The starting design was a 125-residue nanobody that set its CDR2 and CDR3 loops against a strand and neighbouring helices of the target, the receiver domain of a two-component response regulator from Zobellia. All structures and binding effects were computed rather than measured, and may be mistaken.

Target sequence: MINTIVLVDDNNATNFIHETYLRRVNCAENILAFTMGQKAIDYLSNAEAFPELIFIDINMPTMDAWEFMDLYSELDPKLKINTRVILLTTSIIPSDADKMTKYREIKDMMYKPLNEEAIRGIMHEHFNLSF

Starting nanobody, numbered sequentially rather than by an antibody scheme: QVQLVETGGGLVQPGGSLRLSCTASGFTVNDYTMNWVRQAPGKGLEWLSGIWPGIGLAYYADSVKGRFTISRDNAKNTLYLQMNSLQPDDTAVYFCAKGEGYSLRPGTIDTLDIWGQGTQVTVSS

Predicted complex (target, then binder):
Amino acid sequence: MINTIVLVDDNNATNFIHETYLRRVNCAENILAFTMGQKAIDYLSNAEAFPELIFIDINMPTMDAWEFMDLYSELDPKLKINTRVILLTTSIIPSDADKMTKYREIKDMMYKPLNEEAIRGIMHEHFNLSF
Amino acid sequence: QVQLVETGGGLVQPGGSLRLSCTASGFTVNDYTMNWVRQAPGKGLEWLSGIWPGIGLAYYADSVKGRFTISRDNAKNTLYLQMNSLQPDDTAVYFCAKGEGYSLRPGTIDTLDIWGQGTQVTVSS
């Protein structure tokens, strides 16, 4: 079990569904959901400990994932060392694949919504944990 | 049992064409990123092409872009590689491979978890 997962998606229903599946898998102690990228950045800027996992929707109306990653890249690298960022999308385009490689903190990209099997796979592949 | 079986390799003259097939059993090819990789004699593995699940967007290494076309037939659970304008440098064992889990990471060797045994392609005059 990891400690904290952060969800960043402007759609409340998506955040609710993902939180529900994460709790069913029981893979994290804390799940924090944000509907605005800037609020997630503000939270991280003041956090004593960073989440081990951030899920971020690639397309959000006020701040897309790439703008989020630019701000996130400015945060203290010592605090980010154990944090993995996974992008979520409903569709993929070639430019997304290229941009994904610009940010070392981005570890993966997946179609949303995630189901329980996908979440178990993430825990296994990225954290070496089985549920 | 999870398995990938490549077929369609052989000897072809420079400038020729060849179509490789890869039939999957034990999983549905449309649910995962599917890929082609080759290994030339005395060389390492080279990722060539991938196709994403669902929408079927294809992507290619620069070395084969414009000459090779990846496609899939979901009814036959089969992946294809159409290879045109073949050159002696394309001589290799060709593998199909499944991407890890539900990942959409761009194709790299390290993200491939299930591999076929490969099929030999030889381009020679």

In CDR2, W52, P53 and L57 together covered target I92, I93, P94, A97 and Y111. In CDR3, L104 paired its backbone with that of target M109, S103 hydrogen-bonded to target D108, R105 lay against target M100, and Y102 reached target E117 and A118.

## Trial 1: I55R+S103M

Binder I55 in CDR2 grazed target I92, while S103 bonded to target D108. Set against the start, which served as the first reference, the variant was predicted to be a far weaker binder. It could not be placed reliably, and the loss of the serine hydroxyl was only one possible cause.

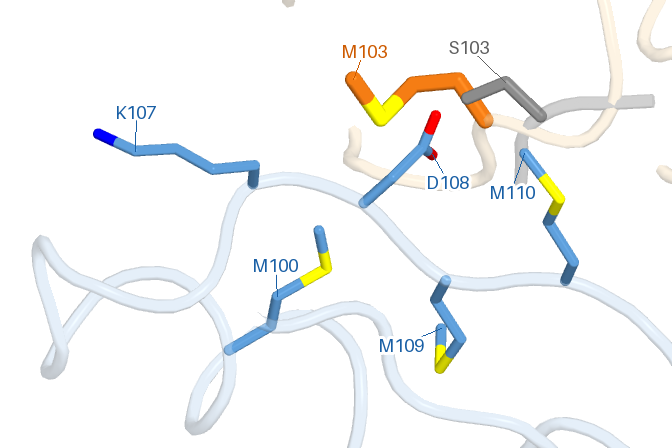
S103M overlaid on the reference pose near target D108, with the old side chain gray, the new one orange and target residues blue. In every panel, a dashed line is a polar contact in that particular model; only those that persist from model to model count as bonds in the text.

## Trial 2: G56D+L57T+Y59N

In CDR2, L57 rested on target I93 and P94, whereas G56 and Y59 had no stable contacts. In this variant the modelled hold on the target was much stronger, and it became the reference.

T57 met target A97, while D56 and N59 stayed unengaged. The pose shifted, bringing binder W52, P53 and I55 against target M100, I92 and P94, respectively. Binder P53 lost its packing and hydrogen bond with target Y111, and binder E100 moved away from target E125. Better nonpolar packing and less repulsion may have contributed, but no single substitution could be credited.

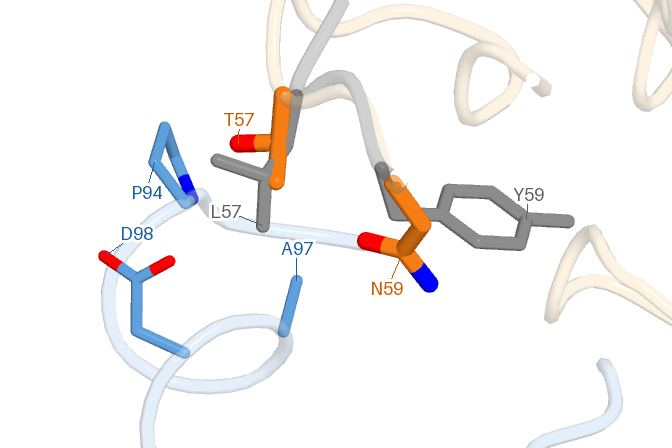
L57T+Y59N near target P94, A97 and D98, with the old binder overlaid on the new pose.

## Trial 3: I55N

Binder I55 now lay against target I92, I93 and P94. Judged against the reference, the variant's predicted hold was far looser. No dependable pose emerged, but a polar amide probably suited this hydrophobic patch poorly, since it would shed water with little compensation.

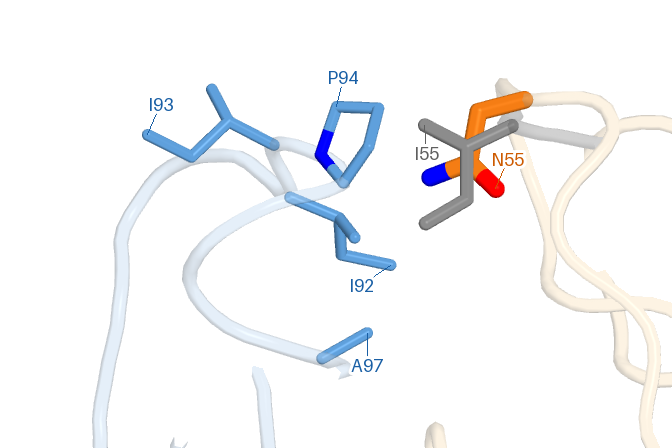
I55N beside target I92, I93 and P94.

## Trial 4: L104R+R105N+T108H

In CDR3, L104 contacted target I92, M109, M110 and Y111; R105 engaged target M100, I106 and D108; and T108 touched target E125. The combination was computed to reduce affinity greatly. Its binding geometry was uncertain, although placing a charge in the leucine's nonpolar site was a plausible cost.

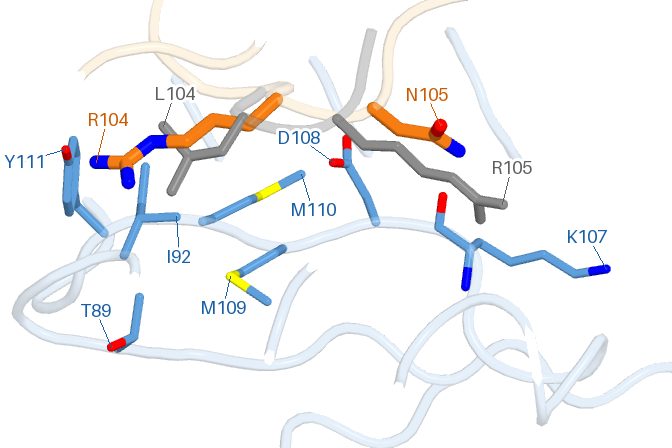
L104R+R105N overlaid on the reference pose near target I92, D108 and Y111.

## Trial 5: W52L+L104F+T108S

Binder W52 spanned target I92, A97, M100 and M109, while binder L104 sat on the target strand and T108 met target E125. Relative to the reference, the variant was modelled as a much weaker binder. Its position was unresolved. Shrinking one hydrophobic side chain while enlarging another may have spoiled their fit.

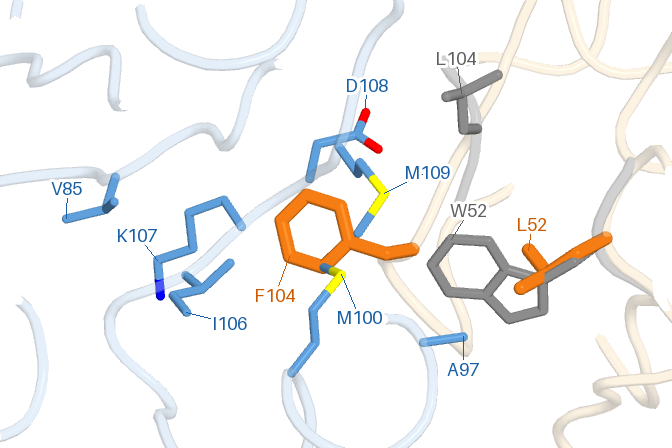
W52L+L104F overlaid on the reference pose near target A97, M100 and M109.

## Trial 6: S103G+R105H+T108A

Binder S103 and R105 both hydrogen-bonded to target D108, R105 also bonded to the backbone of target I106, and T108 adjoined target E125. The variant's expected hold was far weaker. No trustworthy pose was obtained, but removing the hydroxyl and guanidinium groups plausibly disrupted this polar network.

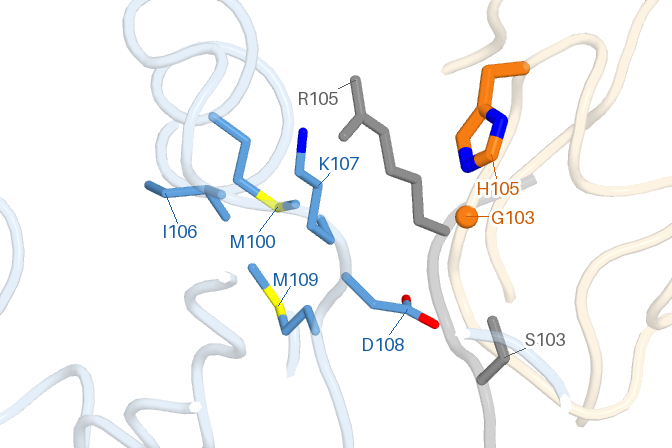
S103G+R105H overlaid on the reference pose near target I106 and D108.

## Trial 7: I55L+T57I+T111H

Binder I55 covered target I92 to P94, T57 touched target A97, and T111 in CDR3 leaned on target E125. Compared with the reference, the predicted hold was much looser.

L55 lost target I93, I57 moved to target P94, and binder W52 lost target M109. H111 hydrogen-bonded to target E125, which binder D110 now also touched. Disturbed CDR2 packing and the meeting of two acids may have outweighed the new bond.

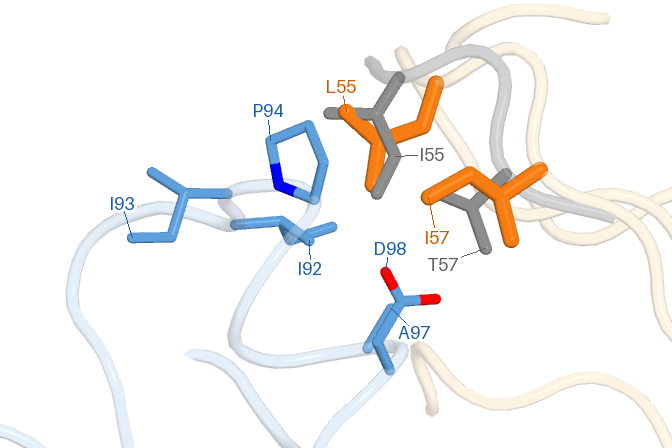
I55L+T57I beside target I92, I93, P94 and A97.

## Trial 8: L104F+R105L

Binder L104 paired with target M109, and R105 bonded to target I106 and D108. The change was predicted to lower affinity sharply. F104 kept the leucine's contacts and added target T89, whereas L105 still touched target M100 and D108 but made neither hydrogen bond. That loss was a likely cause, though the ring's bulk could not be excluded.

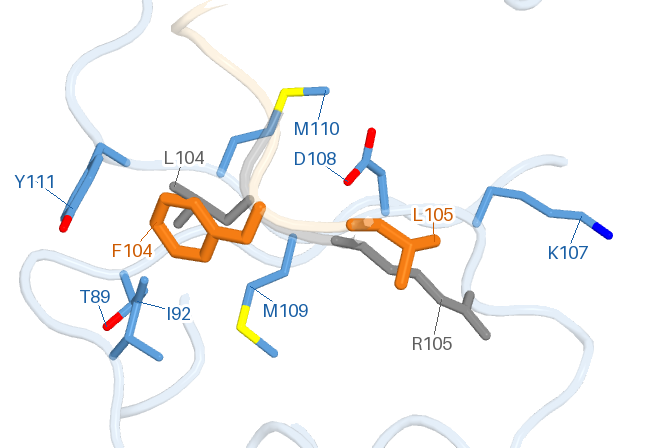
L104F+R105L beside target T89, D108 and M109.

## Trial 9: D110N

Binder D110 in CDR3 had no persistent target contact. Set against the reference, the variant was a stronger predicted binder, and it was carried forward. N110 only brushed target E125, so the gain probably came from removing a negative charge near that acid while preserving side-chain size.

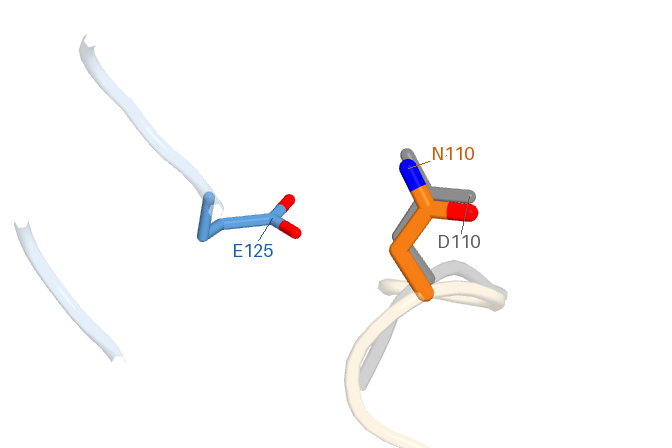
D110N near target E125.

## Trial 10: P53R+R105Y

Binder P53 touched target I92, while R105 rested on target M100 and, in this reference, bonded to target K107 and D108. In the variant, the computed hold was much weaker. R53 lay against target Y111 instead, and Y105 retained the packing without the hydrogen bonds. Either their loss or the removal of proline's rigidity could have been responsible.

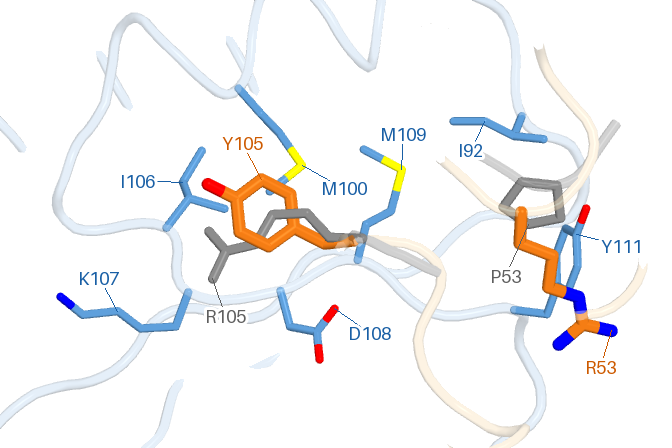
P53R+R105Y near target I92, M100, D108 and Y111.

## Trial 11: E100P+Y102W

In CDR3, E100 lacked a lasting contact, and Y102 lay on target M110, A118 and G121. Judged against the reference, the modelled hold was firmer, and this variant took its place. W102 kept those contacts and added E117 and I122 on the target helix, while P100 remained unengaged. The larger ring may have filled the surface better, but proline could also have helped by stiffening the loop or removing a charge.

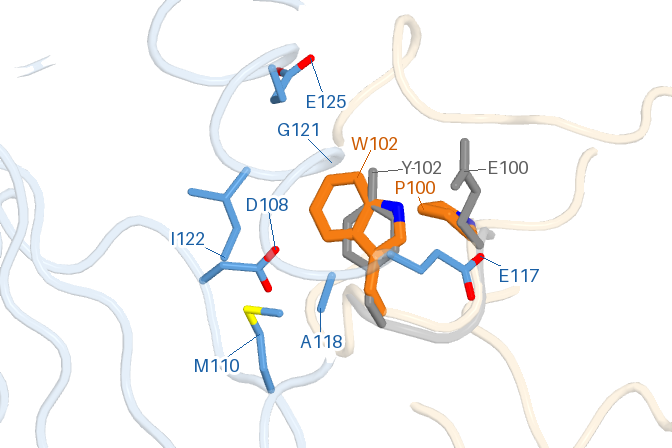
E100P+Y102W near target M110, E117, A118 and I122.

## Trial 12: L104I

Binder L104 nestled among target I92, M109, M110 and Y111. Exchanging it for its isomer was predicted to be a strongly affinity-reducing change. I104 kept these neighbours but lost the backbone bond to target M109. Binder R105 lost target M100 and its bonds to target I106 and D108, although binder I55 gained target I93. Branching closer to the backbone probably pushed the loop out of alignment with the strand.

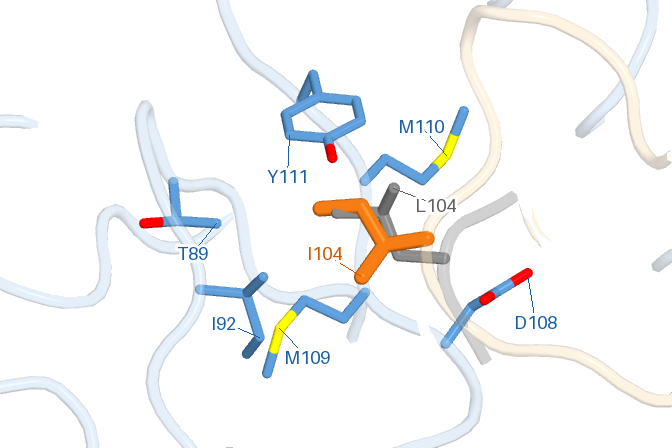
L104I beside target I92, M109, M110 and Y111.

## Trial 13: V29F+T111S

Binder V29 in CDR1 had no regular target partner, and T111 touched target E125. The variant was computed to be a roughly equivalent binder, and the reference was retained. F29 stayed unengaged, while target E125 gained hydrogen bonds from binder S111 and N110 and contact with W102. These brought no evident benefit, perhaps because the bonds merely replaced ones to water.

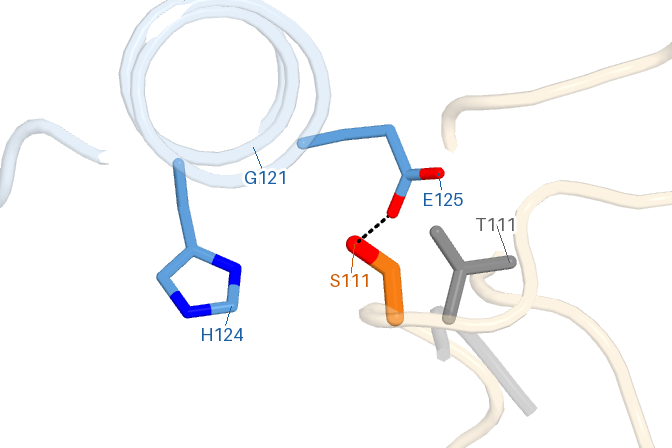
T111S near target H124 and E125.

## Trial 14: W102L+L104T

Binder W102 bridged target M110 and the adjacent helix, while L104 covered target I92 and the strand. With both replaced, the predicted hold was far weaker. The complex could not be modelled with confidence, but the smaller side chains presumably buried less nonpolar surface.

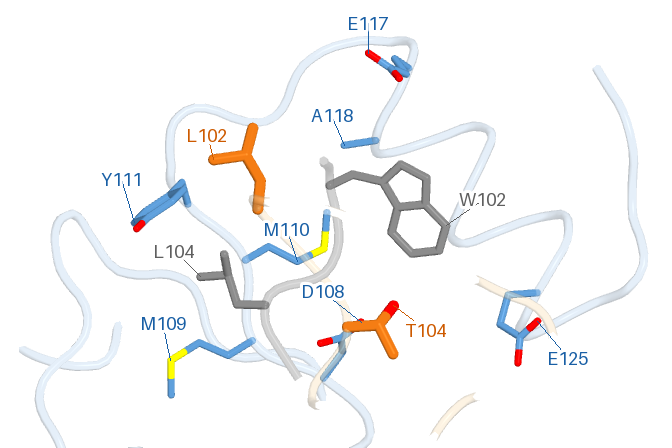
W102L+L104T overlaid on the reference pose near target M110, Y111 and A118.

## Trial 15: W52F+W102F+N110G

Binder W52 contacted target I92, A97, M100 and M109, W102 lay along the target helix, and N110 skimmed target E125. Against the reference, the expected hold was looser. F52 lost target M100 and M109, F102 lost target E117 and I122, and G110 made no stable contact. Binder P53 and T108 also parted from target I92 and E125, respectively. The smaller rings seemed to lack tryptophan's reach, although glycine's flexibility may have contributed.

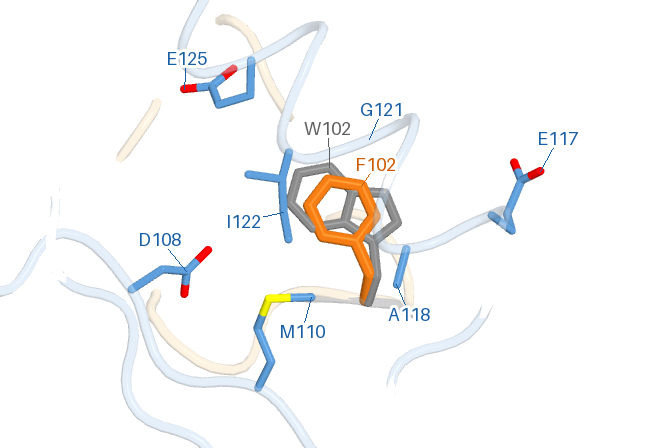
W102F beside target M110, E117 and I122.

## The resulting interface

The best design was that of trial 11, which carried G56D+L57T+Y59N+E100P+Y102W+D110N. It was predicted to bind far better than the start, and its interface was modelled with confidence.

Final sequence: QVQLVETGGGLVQPGGSLRLSCTASGFTVNDYTMNWVRQAPGKGLEWLSGIWPGIDTANYADSVKGRFTISRDNAKNTLYLQMNSLQPDDTAVYFCAKGPGWSLRPGTINTLDIWGQGTQVTVSS

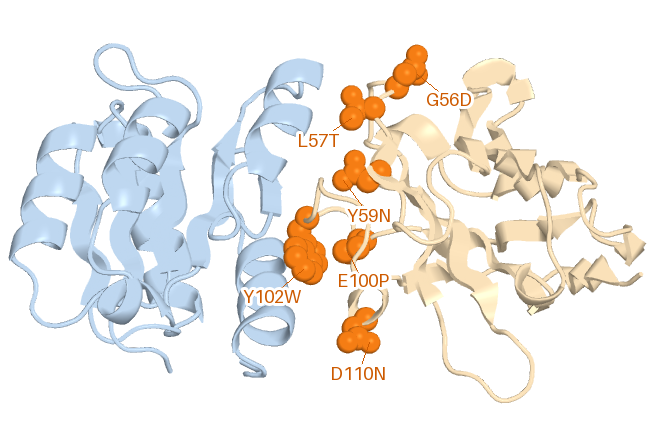
The final complex, with the target pale blue, the binder pale orange and side chains differing from the start as orange spheres.

The predictions favoured a binder that hydrogen-bonded along the target strand and covered nonpolar surface on either side. At the centre, they preferred binder L104, paired with the backbone of target M109 and flanked by S103 and R105 bonding around target D108. In CDR2 they favoured a large aromatic at 52, proline at 53, hydrophobic isoleucine at 55, and T57 in the company of D56 and N59. Towards the helix bearing target E125, they favoured binder W102 together with P100, and a neutral residue at 110.

The clearest things to avoid, each tested alone, were a polar amide at binder position 55, isoleucine's early branch at 104 and an acid at 110. Smaller replacements for either tryptophan and the loss of S103 or R105 were also disfavoured, though tested only in combinations, and extra hydrogen bonds to target E125 brought no predicted advantage.